The target is a ParE-like toxin domain-containing protein from Verrucomicrobiota, and the sequence used may be just one domain of it.

Target sequence: MTIPSSGTQEFWQLYRALPLPVRMLARKNYALWSANAFHPSLHFKSIGKPNWSVRVGDHYRAVGKFTGDSFLWQWIGTHEDYNKRF

The site takes in the target's N-terminus (Met1 to Pro4), helix residue Ala35, and strand residues Lys45, Ser46, Trp52, Phe66 and Thr67. Loops supply Asn36, Phe38, His43, Lys49, Pro50, Gly68 and Asp69. The binder is a nanobody of 121 residues, numbered sequentially along its chain, with binding loops CDR1, CDR2 and CDR3.

Starting design: QVQLVESGGGLVQAGGSLRLSCAASGRTSGILFMGWFRQAPGKEREFVAVVAWRDGSTDYAHSVKGRFTISRDNAKNTVYLQMNSLKPEDTAVYYCAVIAYDEFGFAEEYWGQGTQVTVSS

This is the structural model for those sequences.
């Protein structure tokens, strides 16, 4: 099954600021998430209202929320910044 | 909030079958997904199967595809896991999980207590 999704302007700004290897990994992880959001390598989970997170490698995270039957990506960044913000 | 009641676990010989059930009660109008995870001793909890509540679409872990079938009864807010061709590797505690909107409009995850499935060789 496929969950419809989009990204906020802030999400895309943060994504474009990532190093190229991390952007490539994020695109790979998005393809996995699109095919099966519950794929084990993603660790897609609730992290406190309203936020849900996935891993992008060991050192990066992406965060979003459900809206109706779809998902809105709101943030992407380092694991260190994730720990400070979330 | 959503309460989950699981049933159907037990001991079965390899090659056998079991059917798990999970009934949701409480605030069920906002259910987005229902499904099953499992955890074997010394391992992380892993995804098994999920059904989307709106359209009935499903997904499975690669290790169970073709052997396990998730189904639903929307009228009873119940999900089933038919487990066929069971292997010793399927031995685990099986957890029912729900993603549902709460009364404040936030999607949250709710978990059952788990039911043991043991597959003997």
């Amino acid at each position: 099954m496929t969950i419809p999704s989009s990204g906020t302007q802030e999400f895309w700004q943060l994504y474009r600021a990532l190093p190229l290897p991390v952007r490539m990994l994020a695109r790979k992880n998005y393809a996995l998430w699109s095919a099966n959001a519950f794929h084990p390598s993603l660790h897609f989970k609730s992290i406190g209202k309203p936020n849900w997170s996935v891993r992008v490698g060991d050192h990066y995270r992406a965060v979003g929320k459900f809206t109706g039957d779809s998902f809105l990506w709101q943030w992407i960044g380092t694991h260190e910044d994730y720990n400070k913000r979330f | 909030q959503v309460q989950l009641v699981e049933s159907g676990g037990g001991l079965v010989q390899a090659g056998g079958s079991l059917r798990l059930s999970c009934a949701a009660s409480g605030r069920t109008s906002g259910i987005l997904f229902m499904g099953w995870f499992r955890q074997a001793p010394g391992k992380e909890r892993e995804f098994v199967a999920v059904v989307a509540w709106r359209d009935g679409s499903t997904d499975y872990a690669h290790s169970v595809k073709g052997r396990f079938t998730i189904s639903r009864d929307n009228a009873k807010n119940t999900v089933y896991l038919q487990m066929n061709s069971l292997k010793p590797e399927d031995t685990a505690v099986y957890y029912c999980a729900v993603i549902a909107y709460d009364e404040f409009g936030f999607a949250e995850e709710y978990w059952g207590q788990g039911t043991q499935v043991t597959v003997s060789s």

Nothing here is measured in a laboratory: structures and outcomes alike are computed. Each round makes replacements in the binder and is compared with the running best, which at first is the starting design.

What happens when Arg54 to Ser in CDR2 is combined with Phe106 to Asp in CDR3? The calculation strongly disfavors the pair and cannot place the binder reliably. Arg54 forms a salt bridge with the target's Asp69, and Phe106 rests against its Lys49 and Pro50. Serine lacks the charge and aspartate the broad nonpolar face, so either could be responsible.

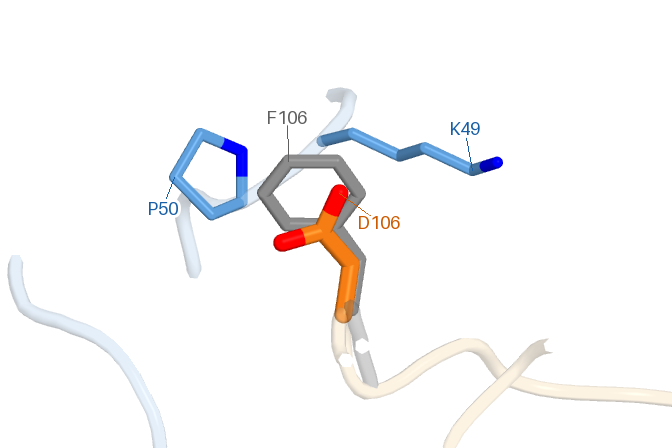
Phe106 to Asp beside Lys49 and Pro50, with the old side chain gray, the new one orange and target residues blue. Here and below, any dashes link polar atoms that lie close in one sampled model; the text counts only contacts that most of the models share.

How do Ser57 to Asn in CDR2 and Ile99 to Val in CDR3 fare? They give a predicted loss. Position 57 slips to a faint contact with the target's Met1, while the shorter valine keeps the target's Trp52 but no longer reaches Phe38. Looser packing is a plausible cause, which a new hydrogen bond from binder Glu108 to target Ser46 does not offset.

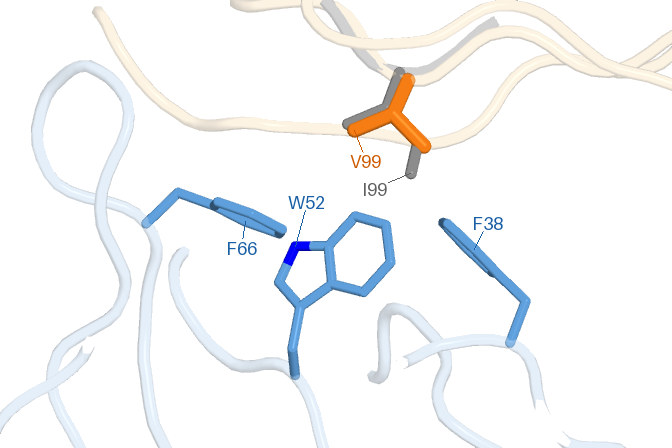
Ile99 to Val with the target's Phe38, Trp52 and Phe66.

What about Leu32 to Ile in CDR1 with Phe104 to Tyr in CDR3? The predicted loss is large, with no dependable model of the complex. Leu32 lies against the target's Phe66, whereas Phe104 only grazes its Lys49. Isoleucine branches closer to the backbone than leucine, which might spoil the fit.

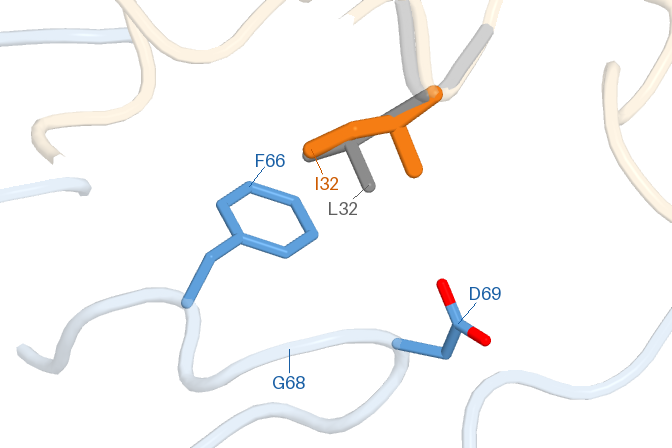
Leu32 to Ile with the target's Phe66, Gly68 and Asp69.

What follows from Leu32 to Phe and Phe33 to Trp, neighbors in CDR1? This is predicted to be highly deleterious, and the binding arrangement becomes uncertain. Both original residues meet the target's Phe66, and Phe33 also covers its Met1 and Ile3. Larger side chains may crowd this hydrophobic patch.

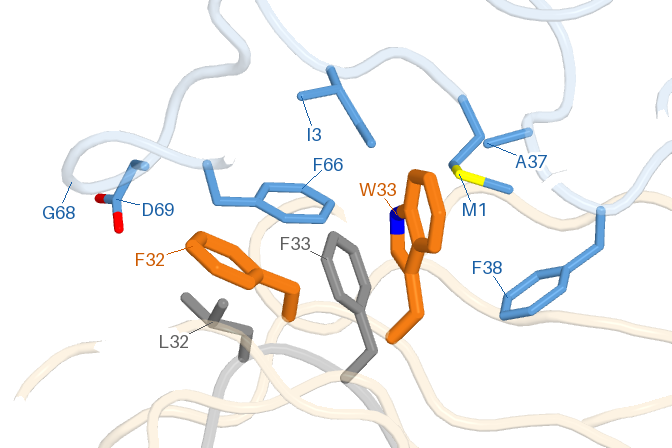
Leu32 to Phe and Phe33 to Trp with the target's Met1, Ile3, Phe38 and Phe66.

Where do Leu32 to Gln in CDR1 and Glu109 to Ala in CDR3 lead? They lead to a large predicted loss and no trustworthy placement. Glutamine brings a polar amide to the position facing the target's Phe66. Alanine removes a side chain that hydrogen-bonds to the backbone of the target's Ser46 and leans on its Trp52.

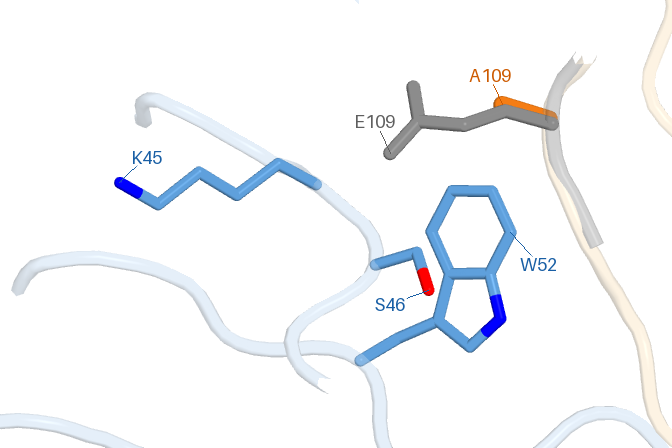
Glu109 to Ala, laid onto the earlier design's pose, with the target's Lys45, Ser46 and Trp52.

How does Phe33 to Trp do alongside Arg54 to Asn? The calculation heavily disfavors it, leaving the binder's position unresolved. Tryptophan adds bulk where Phe33 meets the target's Met1, Ile3 and Phe66, and neutral asparagine cannot form the salt bridge to Asp69. The two effects cannot be separated.

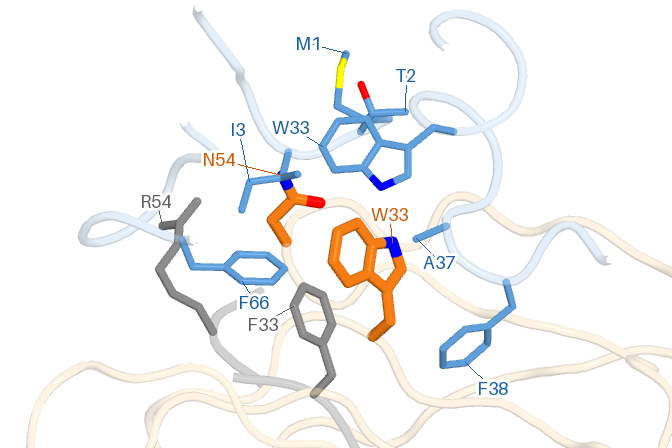
Phe33 to Trp and Arg54 to Asn with the target's Met1, Ile3, Phe38 and Phe66.

What do Thr58 to Phe in CDR2 and Phe106 to Tyr in CDR3 bring? They bring a predicted gain, and both enter the running best. Tyrosine keeps an aromatic ring against the target's Lys49 and Pro50, and Phe58 only brushes its Met1, as threonine did. These unchanged contacts do not explain the gain.

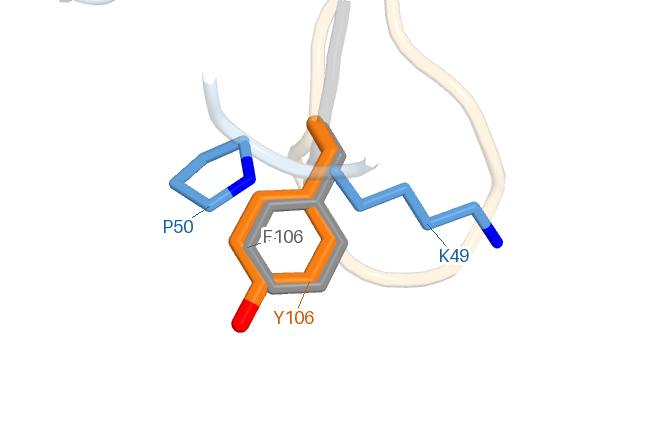
Phe106 to Tyr with the target's Lys49 and Pro50.

What is the effect of Tyr101 to Phe with Glu109 to Leu, both in CDR3? The pair is predicted to be strongly deleterious. The ring at 101 still lies on the target's Phe66 and Gly68, but without its hydroxyl the hydrogen bonds to the Thr67 and Gly68 backbone vanish. Leucine gives up the bond to the target's Ser46 and only skims Trp52. Nonpolar groups seem poor partners for this exposed backbone.

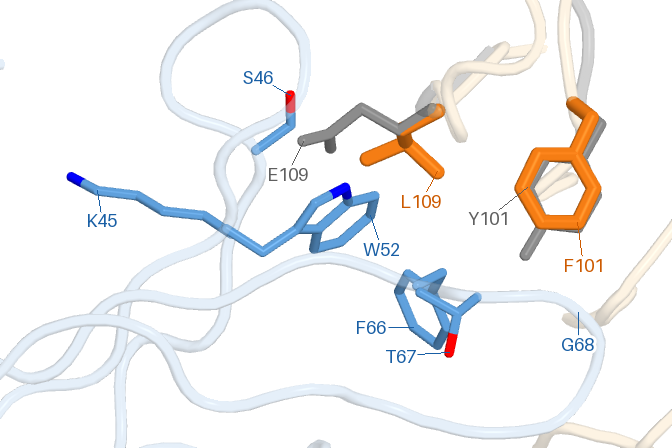
Tyr101 to Phe and Glu109 to Leu with the target's Ser46, Trp52, Phe66, Thr67 and Gly68.

And Tyr101 to Ser with Asp102 to Trp, next door in CDR3? A large predicted loss follows, without a credible complex. Serine has a hydroxyl but probably lacks the reach to carry it to the target's Thr67 and Gly68. Tryptophan cannot reproduce the salt bridge from Asp102 to the target's Lys49.

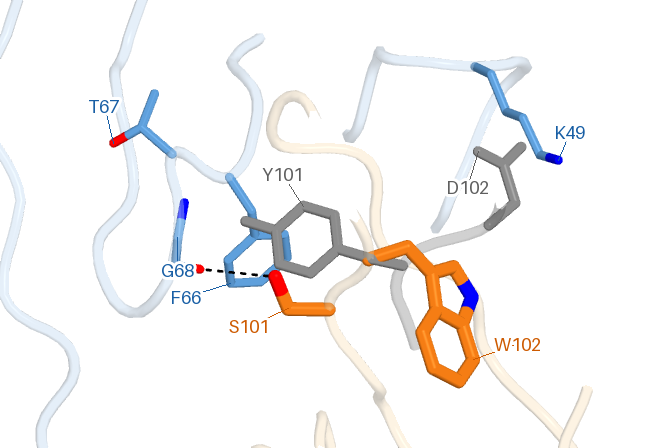
Tyr101 to Ser and Asp102 to Trp with the target's Lys49, Phe66, Thr67 and Gly68.

How does CDR3 respond to Phe104 to Tyr and Glu108 to Ser? The pair is predicted to be neutral, and the running best stays. Position 104 loses its marginal contact with the target's Lys49, and serine only grazes Lys49 and Trp52, where glutamate lay against the lysine. Both positions appear tolerant. That casts suspicion on Leu32 to Ile in the third round, although the background design differs.

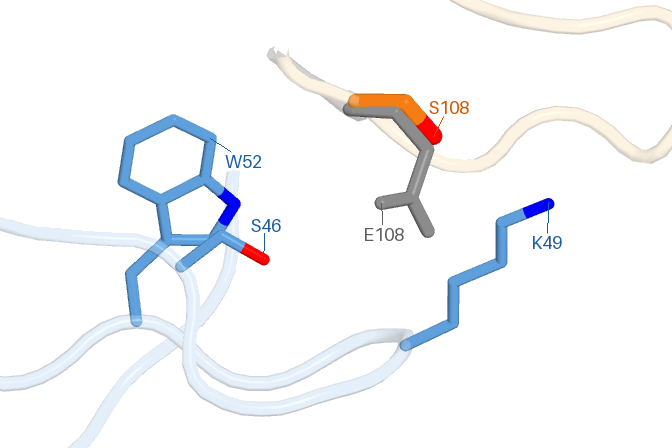
Glu108 to Ser with the target's Ser46, Lys49 and Trp52.

What comes of Leu32 to Gln together with Glu109 to Lys? The calculation disfavors this by a wide margin and finds no reliable arrangement. The position facing the target's Phe66 again turns polar. Lysine cannot accept a hydrogen bond as glutamate can at the target's Ser46, and its positive charge may be unwelcome near Lys45.

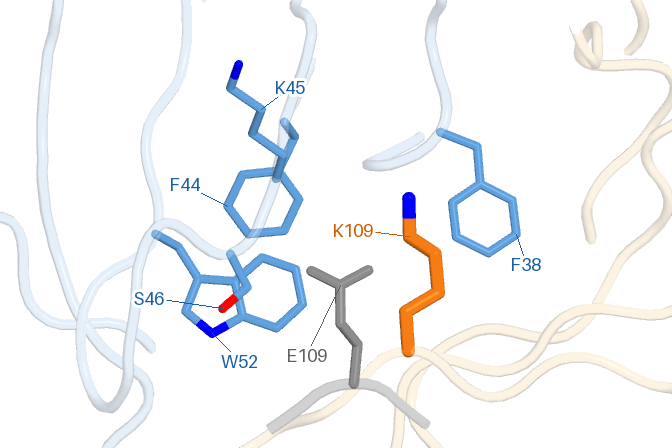
Glu109 to Lys with the target's Lys45, Ser46 and Trp52.

What if Asp59 to Asn in CDR2 accompanies Ala107 to Leu in CDR3? The result is a large predicted loss, with the complex left in doubt. Asp59 hydrogen-bonds to the backbone of the target's Met1 and touches Asn36, and its charge may matter at that chain end. Ala107 sits against the target's Phe66 while its backbone bonds to Trp52, so leucine may not have room.

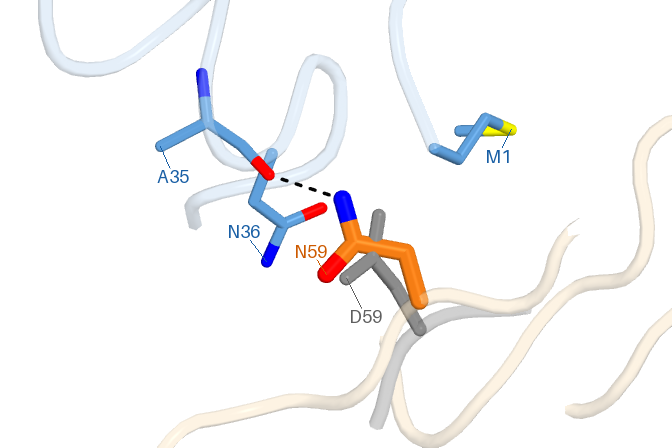
Asp59 to Asn with the target's Met1, Ala35 and Asn36.

How does Tyr101 to Thr go with Glu109 to Arg? They are predicted to be severely deleterious, and no convincing placement emerges. Threonine lacks the ring that covers the target's Phe66 and Gly68, and arginine reverses the charge beside its Ser46. Either could unsettle CDR3.

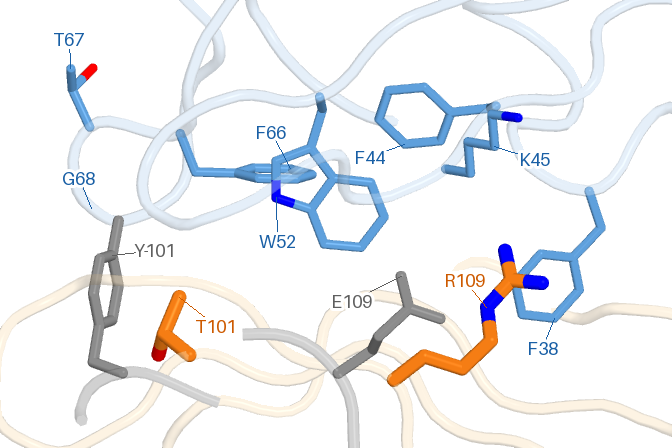
Tyr101 to Thr and Glu109 to Arg with the target's Lys45, Trp52, Phe66, Thr67 and Gly68.

What does the calculation make of Ser57 to Val and Glu109 to Tyr? It disfavors them. Valine still meets the target's Met1, while tyrosine lies against its Trp52 and gives up Ser46. Binder Glu108 gains a hydrogen bond to Ser46, perhaps cushioning the change, but binder Asp59 loses contact with the target's Asn36.

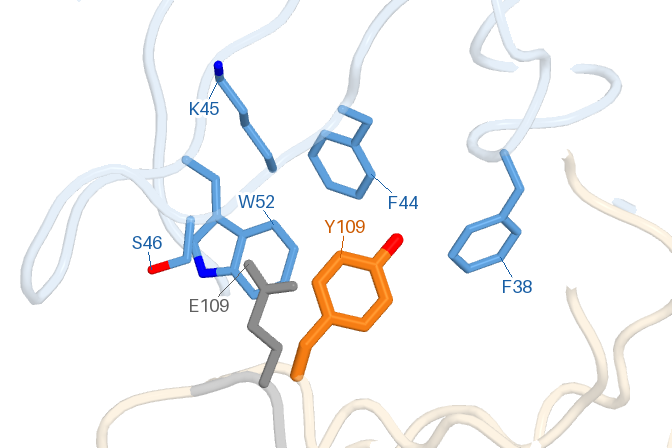
Glu109 to Tyr with the target's Phe38, Lys45, Ser46 and Trp52.

What happens with Leu32 to Ser and Tyr101 to Thr? The predicted loss is large, and the binder has no well-defined position. Both original side chains rest on the target's Phe66, and Tyr101 also bonds to the neighboring backbone. Small polar replacements would probably leave that ring poorly covered.

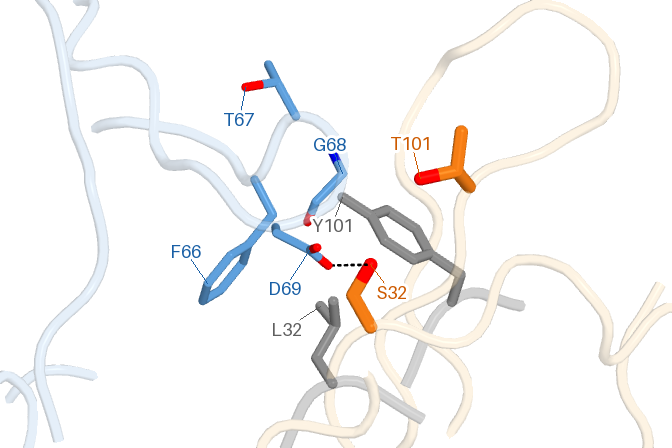
Leu32 to Ser and Tyr101 to Thr with the target's Phe66, Thr67, Gly68 and Asp69.

How do Ala52 to Arg and Phe58 to Trp, both in CDR2, turn out? They are predicted to be beneficial and join the running best. Where alanine hardly reaches the target's Met1, arginine lies along it and hydrogen-bonds to the Thr2 backbone. Trp58 remains a faint contact, and binder Asp59 no longer packs against Met1 but keeps its hydrogen bond. Arginine's reach is the likelier explanation, though it is not tested alone.

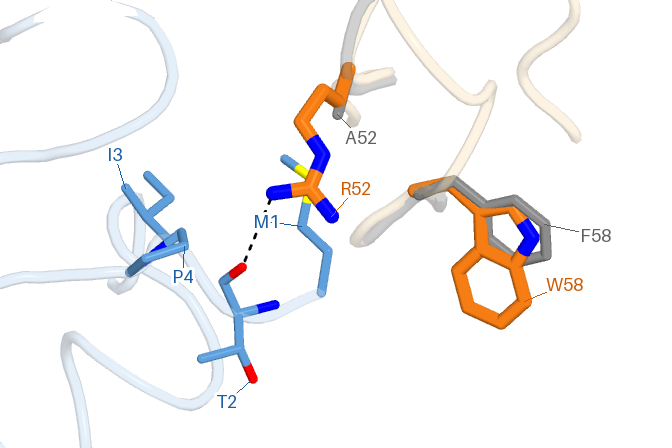
Ala52 to Arg and Phe58 to Trp with the target's Met1, Thr2, Ile3 and Pro4.

What about Tyr106 to Ile with Glu109 to Asp in CDR3? The predicted effect is neutral, so neither is carried forward. Isoleucine still meets the target's Lys49 and Pro50, suggesting that a ring is optional. Aspartate keeps the target's Trp52 but loses Ser46, so negative charge at 109 may matter more than that hydrogen bond.

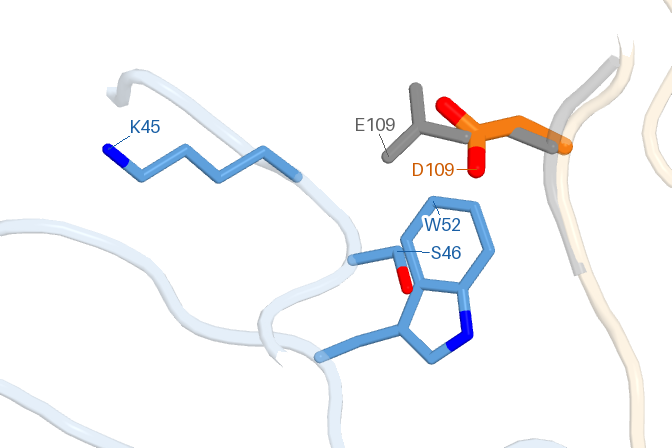
Glu109 to Asp with the target's Lys45, Ser46 and Trp52.

The best design overall carries Ala52 to Arg, Thr58 to Trp (by way of Phe) and Phe106 to Tyr. The calculation strongly favors it over the start and models its interface with confidence.

Final design: QVQLVESGGGLVQAGGSLRLSCAASGRTSGILFMGWFRQAPGKEREFVAVVRWRDGSWDYAHSVKGRFTISRDNAKNTVYLQMNSLKPEDTAVYYCAVIAYDEFGYAEEYWGQGTQVTVSS

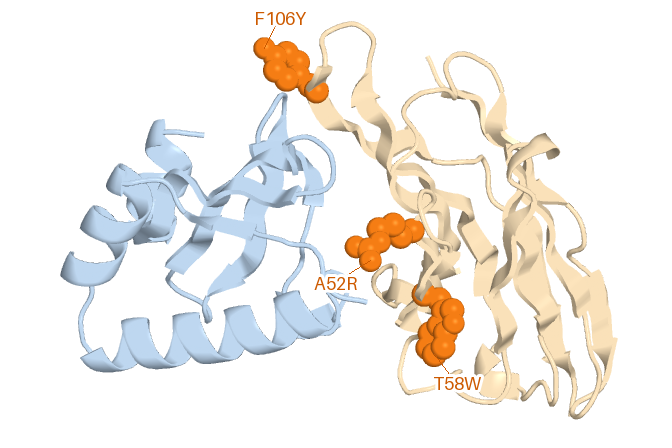
The whole final complex, target pale blue and binder pale orange, with side chains that differ from the start as orange spheres.

The predictions favor a snug hydrophobic cover for the target's Met1, Ile3, Phe38, Trp52 and Phe66, supplied by binder Leu32, Phe33, Phe47, Val50, Ile99 and Ala107. They also favor polar partners for exposed target backbone: Arg52 for Thr2, Asp59 for Met1, and Tyr101, with both ring and hydroxyl, for Thr67 and Gly68. Binder Arg54 and Asp102 complement the charges of the target's Asp69 and Lys49. Binder position 109 appears to want an acid and 106 a sizable, mostly nonpolar side chain, while 58 accepts large aromatics and 104 and 108 show some freedom.

Because every replacement comes paired, these assignments are inferences. The calculation argues against reshaping binder Leu32 or Phe33, trimming Ile99 or Tyr101, enlarging Ser57 or Ala107, and removing the charge at 54, 59, 102 or 109.